Researcher: The target is an ABC transporter substrate-binding protein from Nitrospiraceae.

Target sequence: MVVVKSTIDEVIRLVTDEQLKSPEQLSHRRQLLEEAIGKHFDFEEMAKRSLAAHWKGRKRADHEKFVNLFQSLLSKTYAGKIENYSGETVNYLKERLKDGYAEVQTTIVSPKTEITLDYRLLVKDDNWQVYDVVVDGVSLVKNYRVQFDRIIRDSSYEELVKTLREKSEEITAP

Starting nanobody, numbered sequentially along the chain: QVQLQESGGGLVQPGGSLRLSCAASGTILFKYPNGWYRQAPGKERELVAYIYQGGGTEYAESVEGRFTISRDNVKNTLYLQMNSLKPEDTAMYYCRDGMSNSWGQGTQVTVSS

Computed backbone of the complex, before any changes:
Amino acid sequence: MVVVKSTIDEVIRLVTDEQLKSPEQLSHRRQLLEEAIGKHFDFEEMAKRSLAAHWKGRKRADHEKFVNLFQSLLSKTYAGKIENYSGETVNYLKERLKDGYAEVQTTIVSPKTEITLDYRLLVKDDNWQVYDVVVDGVSLVKNYRVQFDRIIRDSSYEELVKTLREKSEEITAP
Amino acid sequence: QVQLQESGGGLVQPGGSLRLSCAASGTILFKYPNGWYRQAPGKERELVAYIYQGGGTEYAESVEGRFTISRDNVKNTLYLQMNSLKPEDTAMYYCRDGMSNSWGQGTQVTVSS
């Protein structure tokens, strides 16, 4: 819970900082948001789980490129959503710990909506990191796994890489 | 705000070489993937070379073996070394920042005798 809460608190601080709201500071704020988010996310573990059986047998260089691309895509996607923060309340409901794994259940509440966000974490070298997010019962990793498997089976691993690069390039920053 | 300034283009004979530079401010190039793109008259902009934040590279088939993308983390500058240039390499060359997806203004490369 501490890792998730500290990350969310820092993110809210950044998006509400009046010194970072000017047009000149928007790119700097995006960079700070992406660093805050990425500090506690295990993008290699997420990428490995999202590729599933397709991870095996690929060269280390391919894994590194894919993880880099996956990290860029996720960081841009979620930083953009977080920048639309408008004062929603984050409720921390429950934490479960077992055998080097943790799950932190939260909700994000506004007058019009309530979204459930469950964070799945693992510990590596005494460092807790997020390896999956479950949004209203839908696992991010499982959702990507279905999409990546389909692209690879219908086309190729190389086509998946191209698709992710193009998607990352479509996400505009301030 | 991210600003990208390309330079190093010009007129060169076939078989010649040029080194393009893209000086960046408002972003940290080595923390994001970046690329060089080109656009010839009447054609769509195409990826020429791509560098991942971990240092891995990819190239368009038409330039592989002739072009090399690199960056200098101290100068925060992206480079494209272009060797064995051909008339079909004539285009406006752009760098693209991976943080903001911003484009530079472009630098013209013309290969003709």

Modeller: All structures and effects here come from computation, and none from experiment.

Researcher: The first variant is G98A, in the binder's CDR3, where the glycine backbone hydrogen-bonds to target K76. What happens?

Modeller: Predicted affinity decreases sharply, and no reliable pose emerges. The added methyl may not fit this arrangement of the loop. The starting sequence remains the working design.

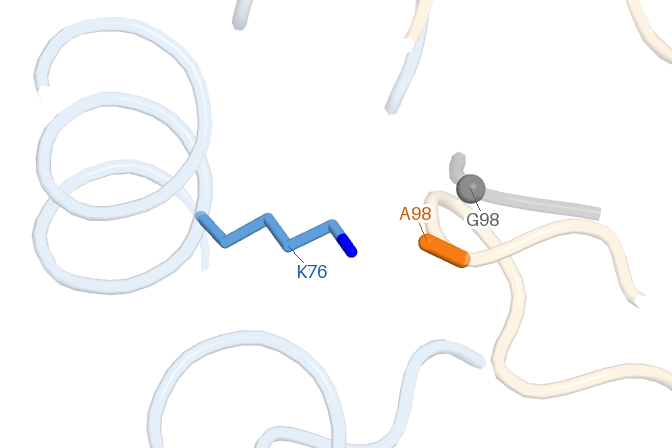
G98A is laid onto the earlier pose near target K76, with the old side chain gray, the new one orange and the target blue. In every panel, a dashed line is a polar contact in that particular model; only those that persist from model to model count as bonds in the text.

Researcher: What about E58D in CDR2? The glutamate forms a salt bridge with target R165.

Modeller: Predicted affinity increases, and E58D joins the working design. The aspartate pairs with target K65 instead. It keeps the negative charge on a shorter side chain, which may sit better against this basic patch.

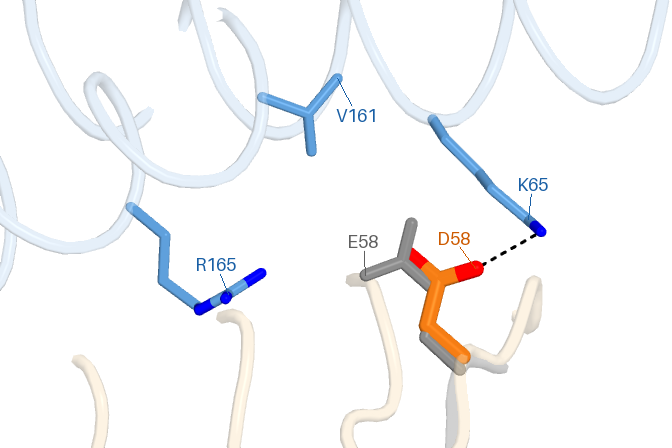
E58D is shown with target K65, V161 and R165.

Researcher: Next come T27I and G98A together. T27, in CDR1, only grazes target Q31, while G98 has its backbone bond to target K76.

Modeller: This variant scores above the working design, and both mutations are kept. The pose shifts, leaving I27 brushing target S27, and A98 lightly touching target S72, K76, R165 and S168. Binder K31 gains packing against target Q31, and binder P33 against target L69. Binder Y37 moves its hydrogen bond from target E169 to E166, while binder R96 loses its packing and hydrogen bond with E169.

Alanine 98 scored poorly alone, so its effect seems to depend on context. Both E58D and T27I have arrived since, and neither mutation in this pair can be credited separately.

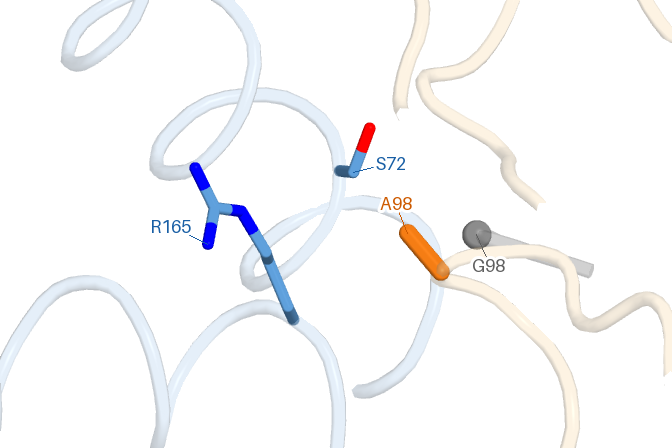
G98A is shown near target S72 and R165, with the old binder laid onto the new pose.

Researcher: How about P33Q with G54T? P33, in CDR1, rests against target N68 and L69, and G54, in CDR2, just reaches N68.

Modeller: Predicted affinity is about unchanged, so neither is adopted. Both new residues pack against target N68 and hydrogen-bond to it, but binder Q53 loses its packing there. The new polar contacts may merely offset those lost, including bonds to water.

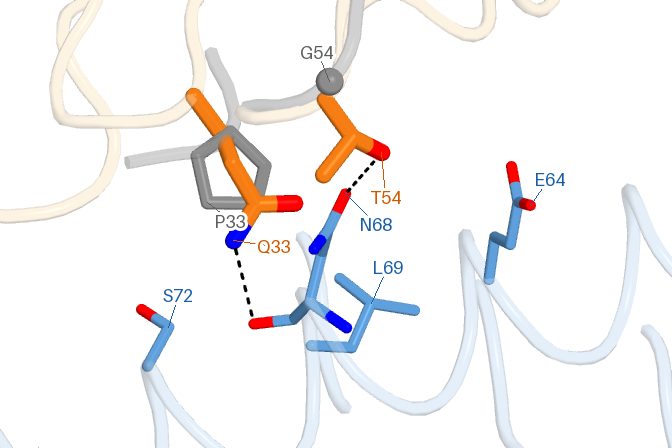
P33Q and G54T are shown with target E64, N68, L69 and S72.

Researcher: And I27Q with N101Q? I27 lightly touches target S27, and N101, in CDR3, hydrogen-bonds to target K76.

Modeller: The pair scores far below the working design and is dropped. With no dependable pose, the cause is uncertain. A longer amide at 101 might miss K76, but either mutation could be responsible.

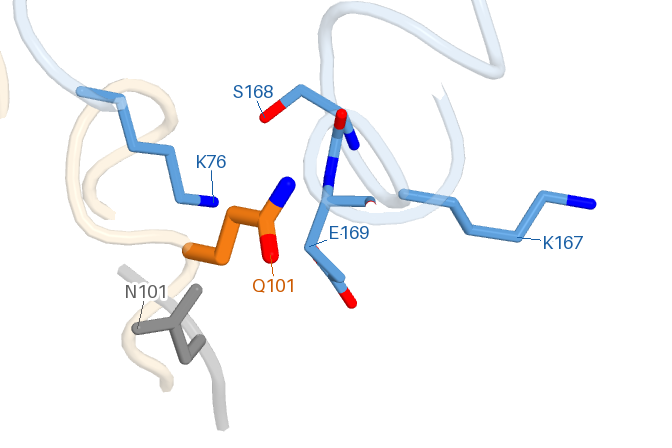
N101Q is laid onto the earlier pose beside target K76, K167, S168 and E169.

Researcher: Another variant combines I28T and P33Q in CDR1. I28 packs against target Q31, and P33 against target N68 and L69.

Modeller: It scores about level with the working design, which stays as it is. T28 hardly reaches Q31, while Q33 hydrogen-bonds to target S72 and the backbone of N68. Binder Y32 also loses its packing against target E34. New hydrogen bonds may be balancing weaker packing.

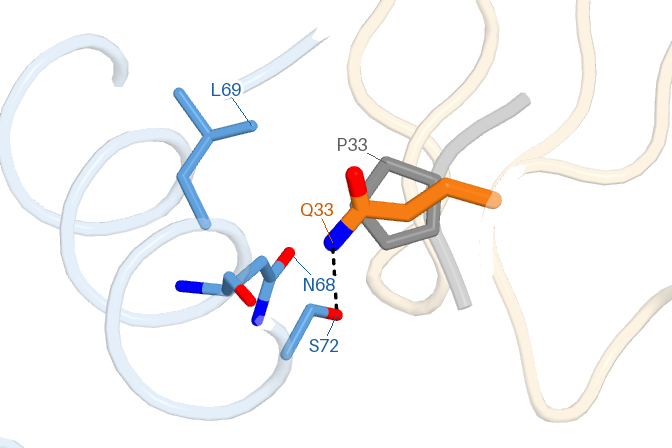
P33Q is shown with target N68, L69 and S72.

Researcher: What does Y52N do? This CDR2 tyrosine lies against target K65, N68 and L69 and hydrogen-bonds to target R165.

Modeller: It is expected to hurt greatly, so tyrosine stays. The binder cannot be placed with confidence. Asparagine is probably too small to cover that helical surface and still reach R165.

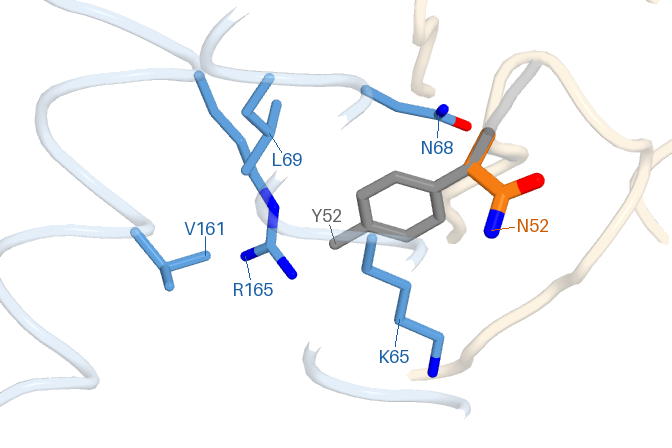
Y52N is laid onto the earlier pose among target K65, N68, L69, V161 and R165.

Researcher: And Y50T, also in CDR2, where the ring packs against target R165?

Modeller: Predicted affinity decreases steeply, no convincing pose appears, and Y50 is retained. An aromatic ring offers arginine a broad face to lie against, which a short, branched threonine probably cannot replace.

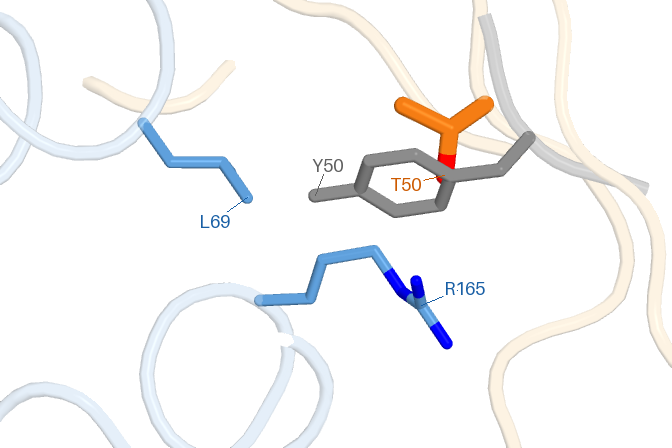
Y50T is shown with target L69 and R165.

Researcher: How does P33I fare, replacing the proline that touches target N68 and L69?

Modeller: It scores far below the working design and is set aside. I33 makes no stable contact with the target. Binder K31 loses its packing against target Q31, and binder Y37 and R96 lose their hydrogen bonds to target E166. Trading a compact ring for a branched side chain may disturb how the binder sits.

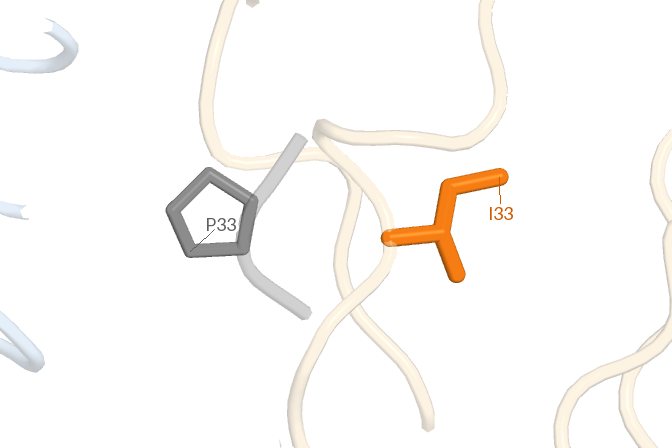
P33I is shown with the old binder laid onto the new pose.

Researcher: What about P33L, at that same contact with target N68 and L69?

Modeller: Leucine is expected to hurt badly and gives no trustworthy pose, so proline remains. Glutamine was tolerated here in paired variants, so losing proline's rigidity is unlikely to be the whole explanation. Branched, nonpolar bulk may fit poorly where a flexible amide can adapt and hydrogen-bond.

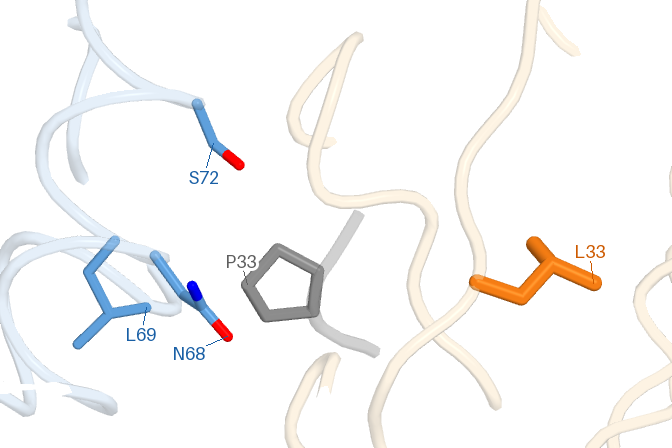
P33L is laid onto the earlier pose near target N68, L69 and S72.

Researcher: Next is S100Y in CDR3. The serine's backbone hydrogen-bonds to target K76.

Modeller: Predicted affinity decreases, and serine stays. Y100 packs against target R30 and hydrogen-bonds to it, and binder R96 gains a salt bridge with target E166. However, binder P33 loses target L69, and binder Y52 loses its bond to target R165. Accommodating the ring may cost more elsewhere than it gains.

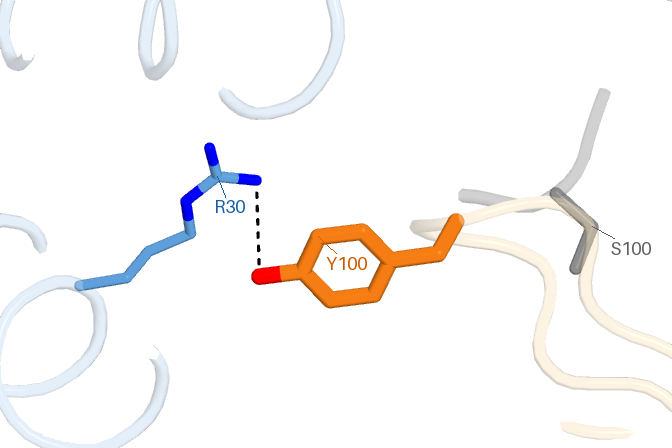
S100Y is shown with target R30.

Researcher: And its neighbour, M99Y? The methionine lies against target S75 and K76.

Modeller: That variant scores below the working design and is not kept. Y99 preserves the packing, extends it to target R30, and hydrogen-bonds to R30 and S75. Meanwhile, binder I28 and P33 lose their packing against target Q31 and L69, respectively. The bulkier residue may be easing CDR1 away.

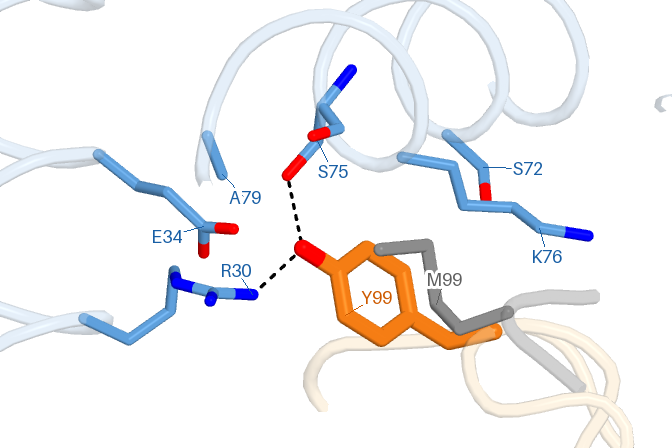
M99Y is shown with target R30, E34, S72, S75, K76 and A79.

Researcher: What happens with K31R in CDR1? The lysine packs against target Q31 and forms a salt bridge with target E35.

Modeller: It is expected to help, and it enters the working design. R31 keeps those contacts and adds packing and a salt bridge with target E34. The backbone of binder A98 also gains a bond to target K76. Arginine's broad charged group probably suits the adjacent glutamates because it can engage them together.

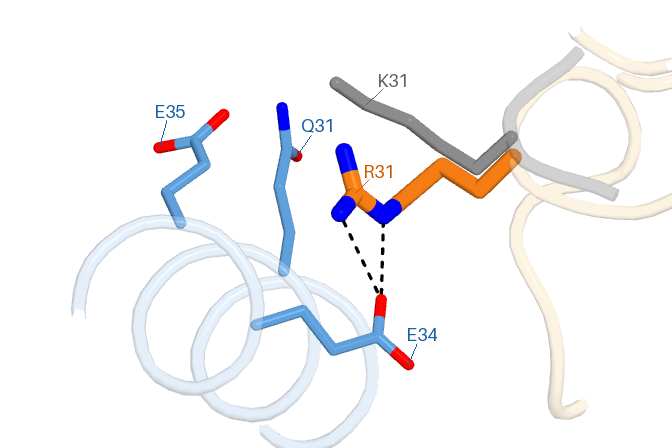
K31R is shown with target Q31, E34 and E35.

Researcher: How about A98Y with S100N? Both of these CDR3 positions hydrogen-bond to target K76 through the backbone.

Modeller: Predicted affinity decreases greatly, and neither is carried forward. Y98 keeps its bond, packs against K76 and bonds to the backbone of target S72, while N100 only skims target T172. The pose shifts, and CDR1 loses packing against target S27 and L69 and its salt bridge with target E34. The large ring may force that shift, though the mutations are not separated here.

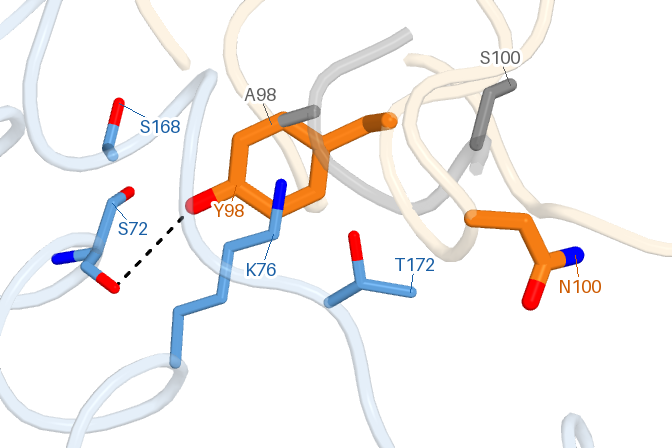
A98Y and S100N are shown near target S72, K76, S168 and T172, with the old binder laid onto the new pose.

Researcher: And S100Q alone, starting from that same backbone bond to target K76?

Modeller: It scores far below the working design, so serine is kept. Q100 retains the bond, so the local contact does not explain the result. Elsewhere, binder P33 loses target L69, and binder Y37 and Y52 lose their bonds to target E166 and R165, respectively. Together with the other replacements at 100, this suggests that a small residue fits best.

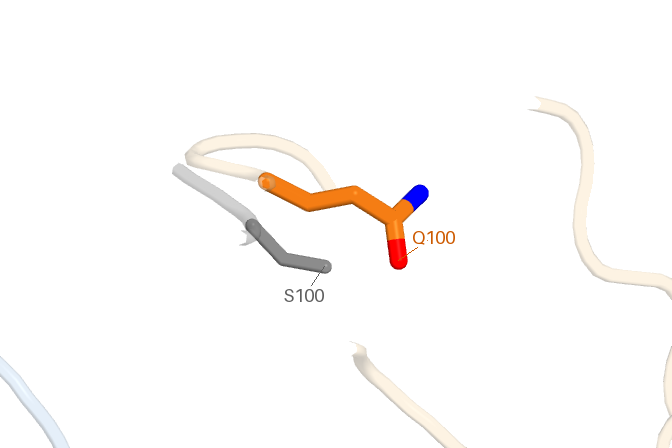
S100Q is shown in close-up.

Researcher: What about D58G? In the working design, this CDR2 aspartate packs against target K65 and forms salt bridges with both K65 and R165.

Modeller: It is expected to hurt severely, with no reliable pose, and aspartate stays. Glycine removes the charge that complements the basic patch and may also loosen the backbone. Shortening the side chain seems useful only while the acid is preserved.

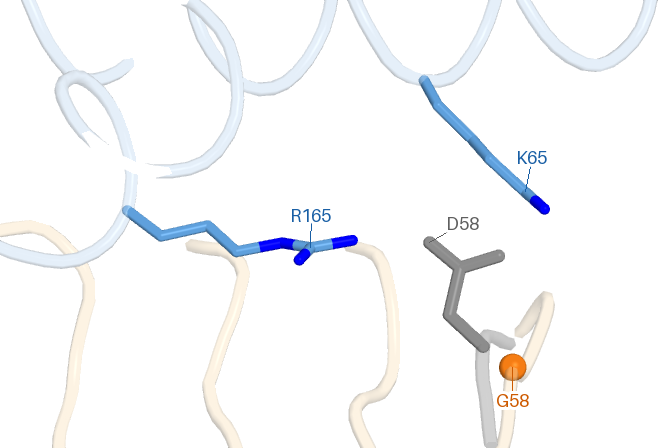
D58G is laid onto the earlier pose beside target K65 and R165.

Researcher: And Y32F with M99P? Y32, in CDR1, packs against target E34 and hydrogen-bonds to it, while M99 rests on target S75 and K76.

Modeller: Predicted affinity decreases sharply, the pose is uncertain, and the working design is unchanged. Phenylalanine lacks the hydroxyl for that bond, and proline could distort CDR3 while giving up methionine's reach. Either or both may be responsible.

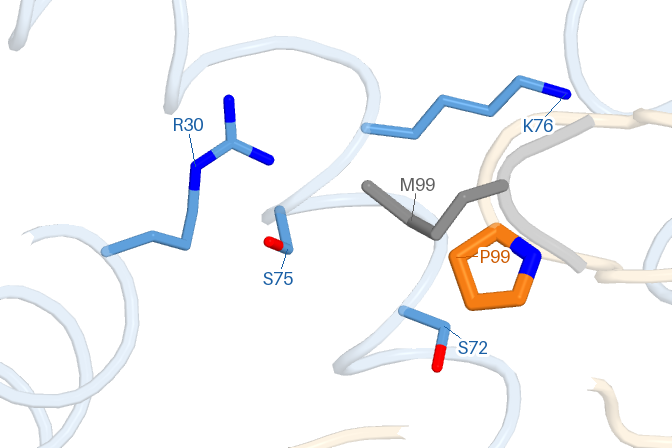
M99P is laid onto the earlier pose near target R30, S72, S75 and K76.

Researcher: Which design comes out best overall?

Modeller: The one carrying T27I, K31R, E58D and G98A. Its predicted affinity is far above that of the start, and its interface is modelled with confidence.

Final sequence: QVQLQESGGGLVQPGGSLRLSCAASGIILFRYPNGWYRQAPGKERELVAYIYQGGGTDYAESVEGRFTISRDNVKNTLYLQMNSLKPEDTAMYYCRDAMSNSWGQGTQVTVSS

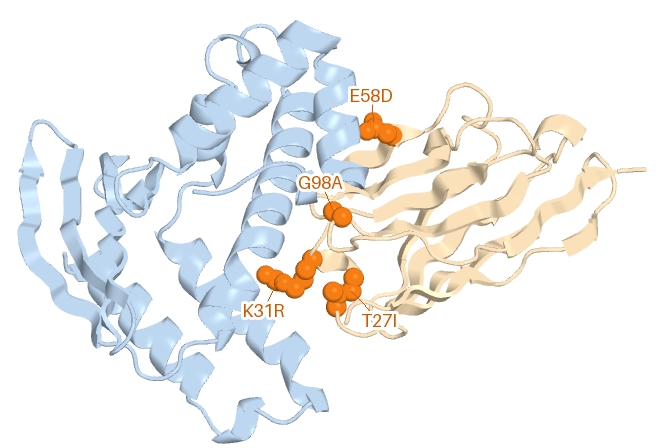
The whole final complex is shown with the target pale blue, the binder pale orange and the side chains that differ from the start as orange spheres.

Researcher: So what does this target want from a binder?

Modeller: The predictions favor matching the charged patches on its helices, with arginine at binder position 31 for target E34 and E35, and aspartate at 58 for target K65 and R165. They also favor tyrosines at 50 and 52, whose rings cover the target surface formed by K65, N68, L69 and R165.

In CDR3, they favor small residues at 98 and 100, whose backbones bond to target K76, although alanine at 98 scores well only alongside other mutations. Flexible M99 and polar N101 complete the binder's contact with K76. In CDR1, compact proline at 33 fits against target L69 and S72, with glutamine tolerated in the pairs tried. Binder I28 packs against target S27 and Q31, and binder Y32 and framework Y37 hydrogen-bond to target E34 and E166, though no variant isolates their contributions.

The predictions disfavor removing the acid at 58, shrinking the CDR2 tyrosines, placing branched nonpolar residues at 33, and adding bulk at 99 or 100. Extra local contacts are not expected to help when they come at the expense of those already holding the other loops in place.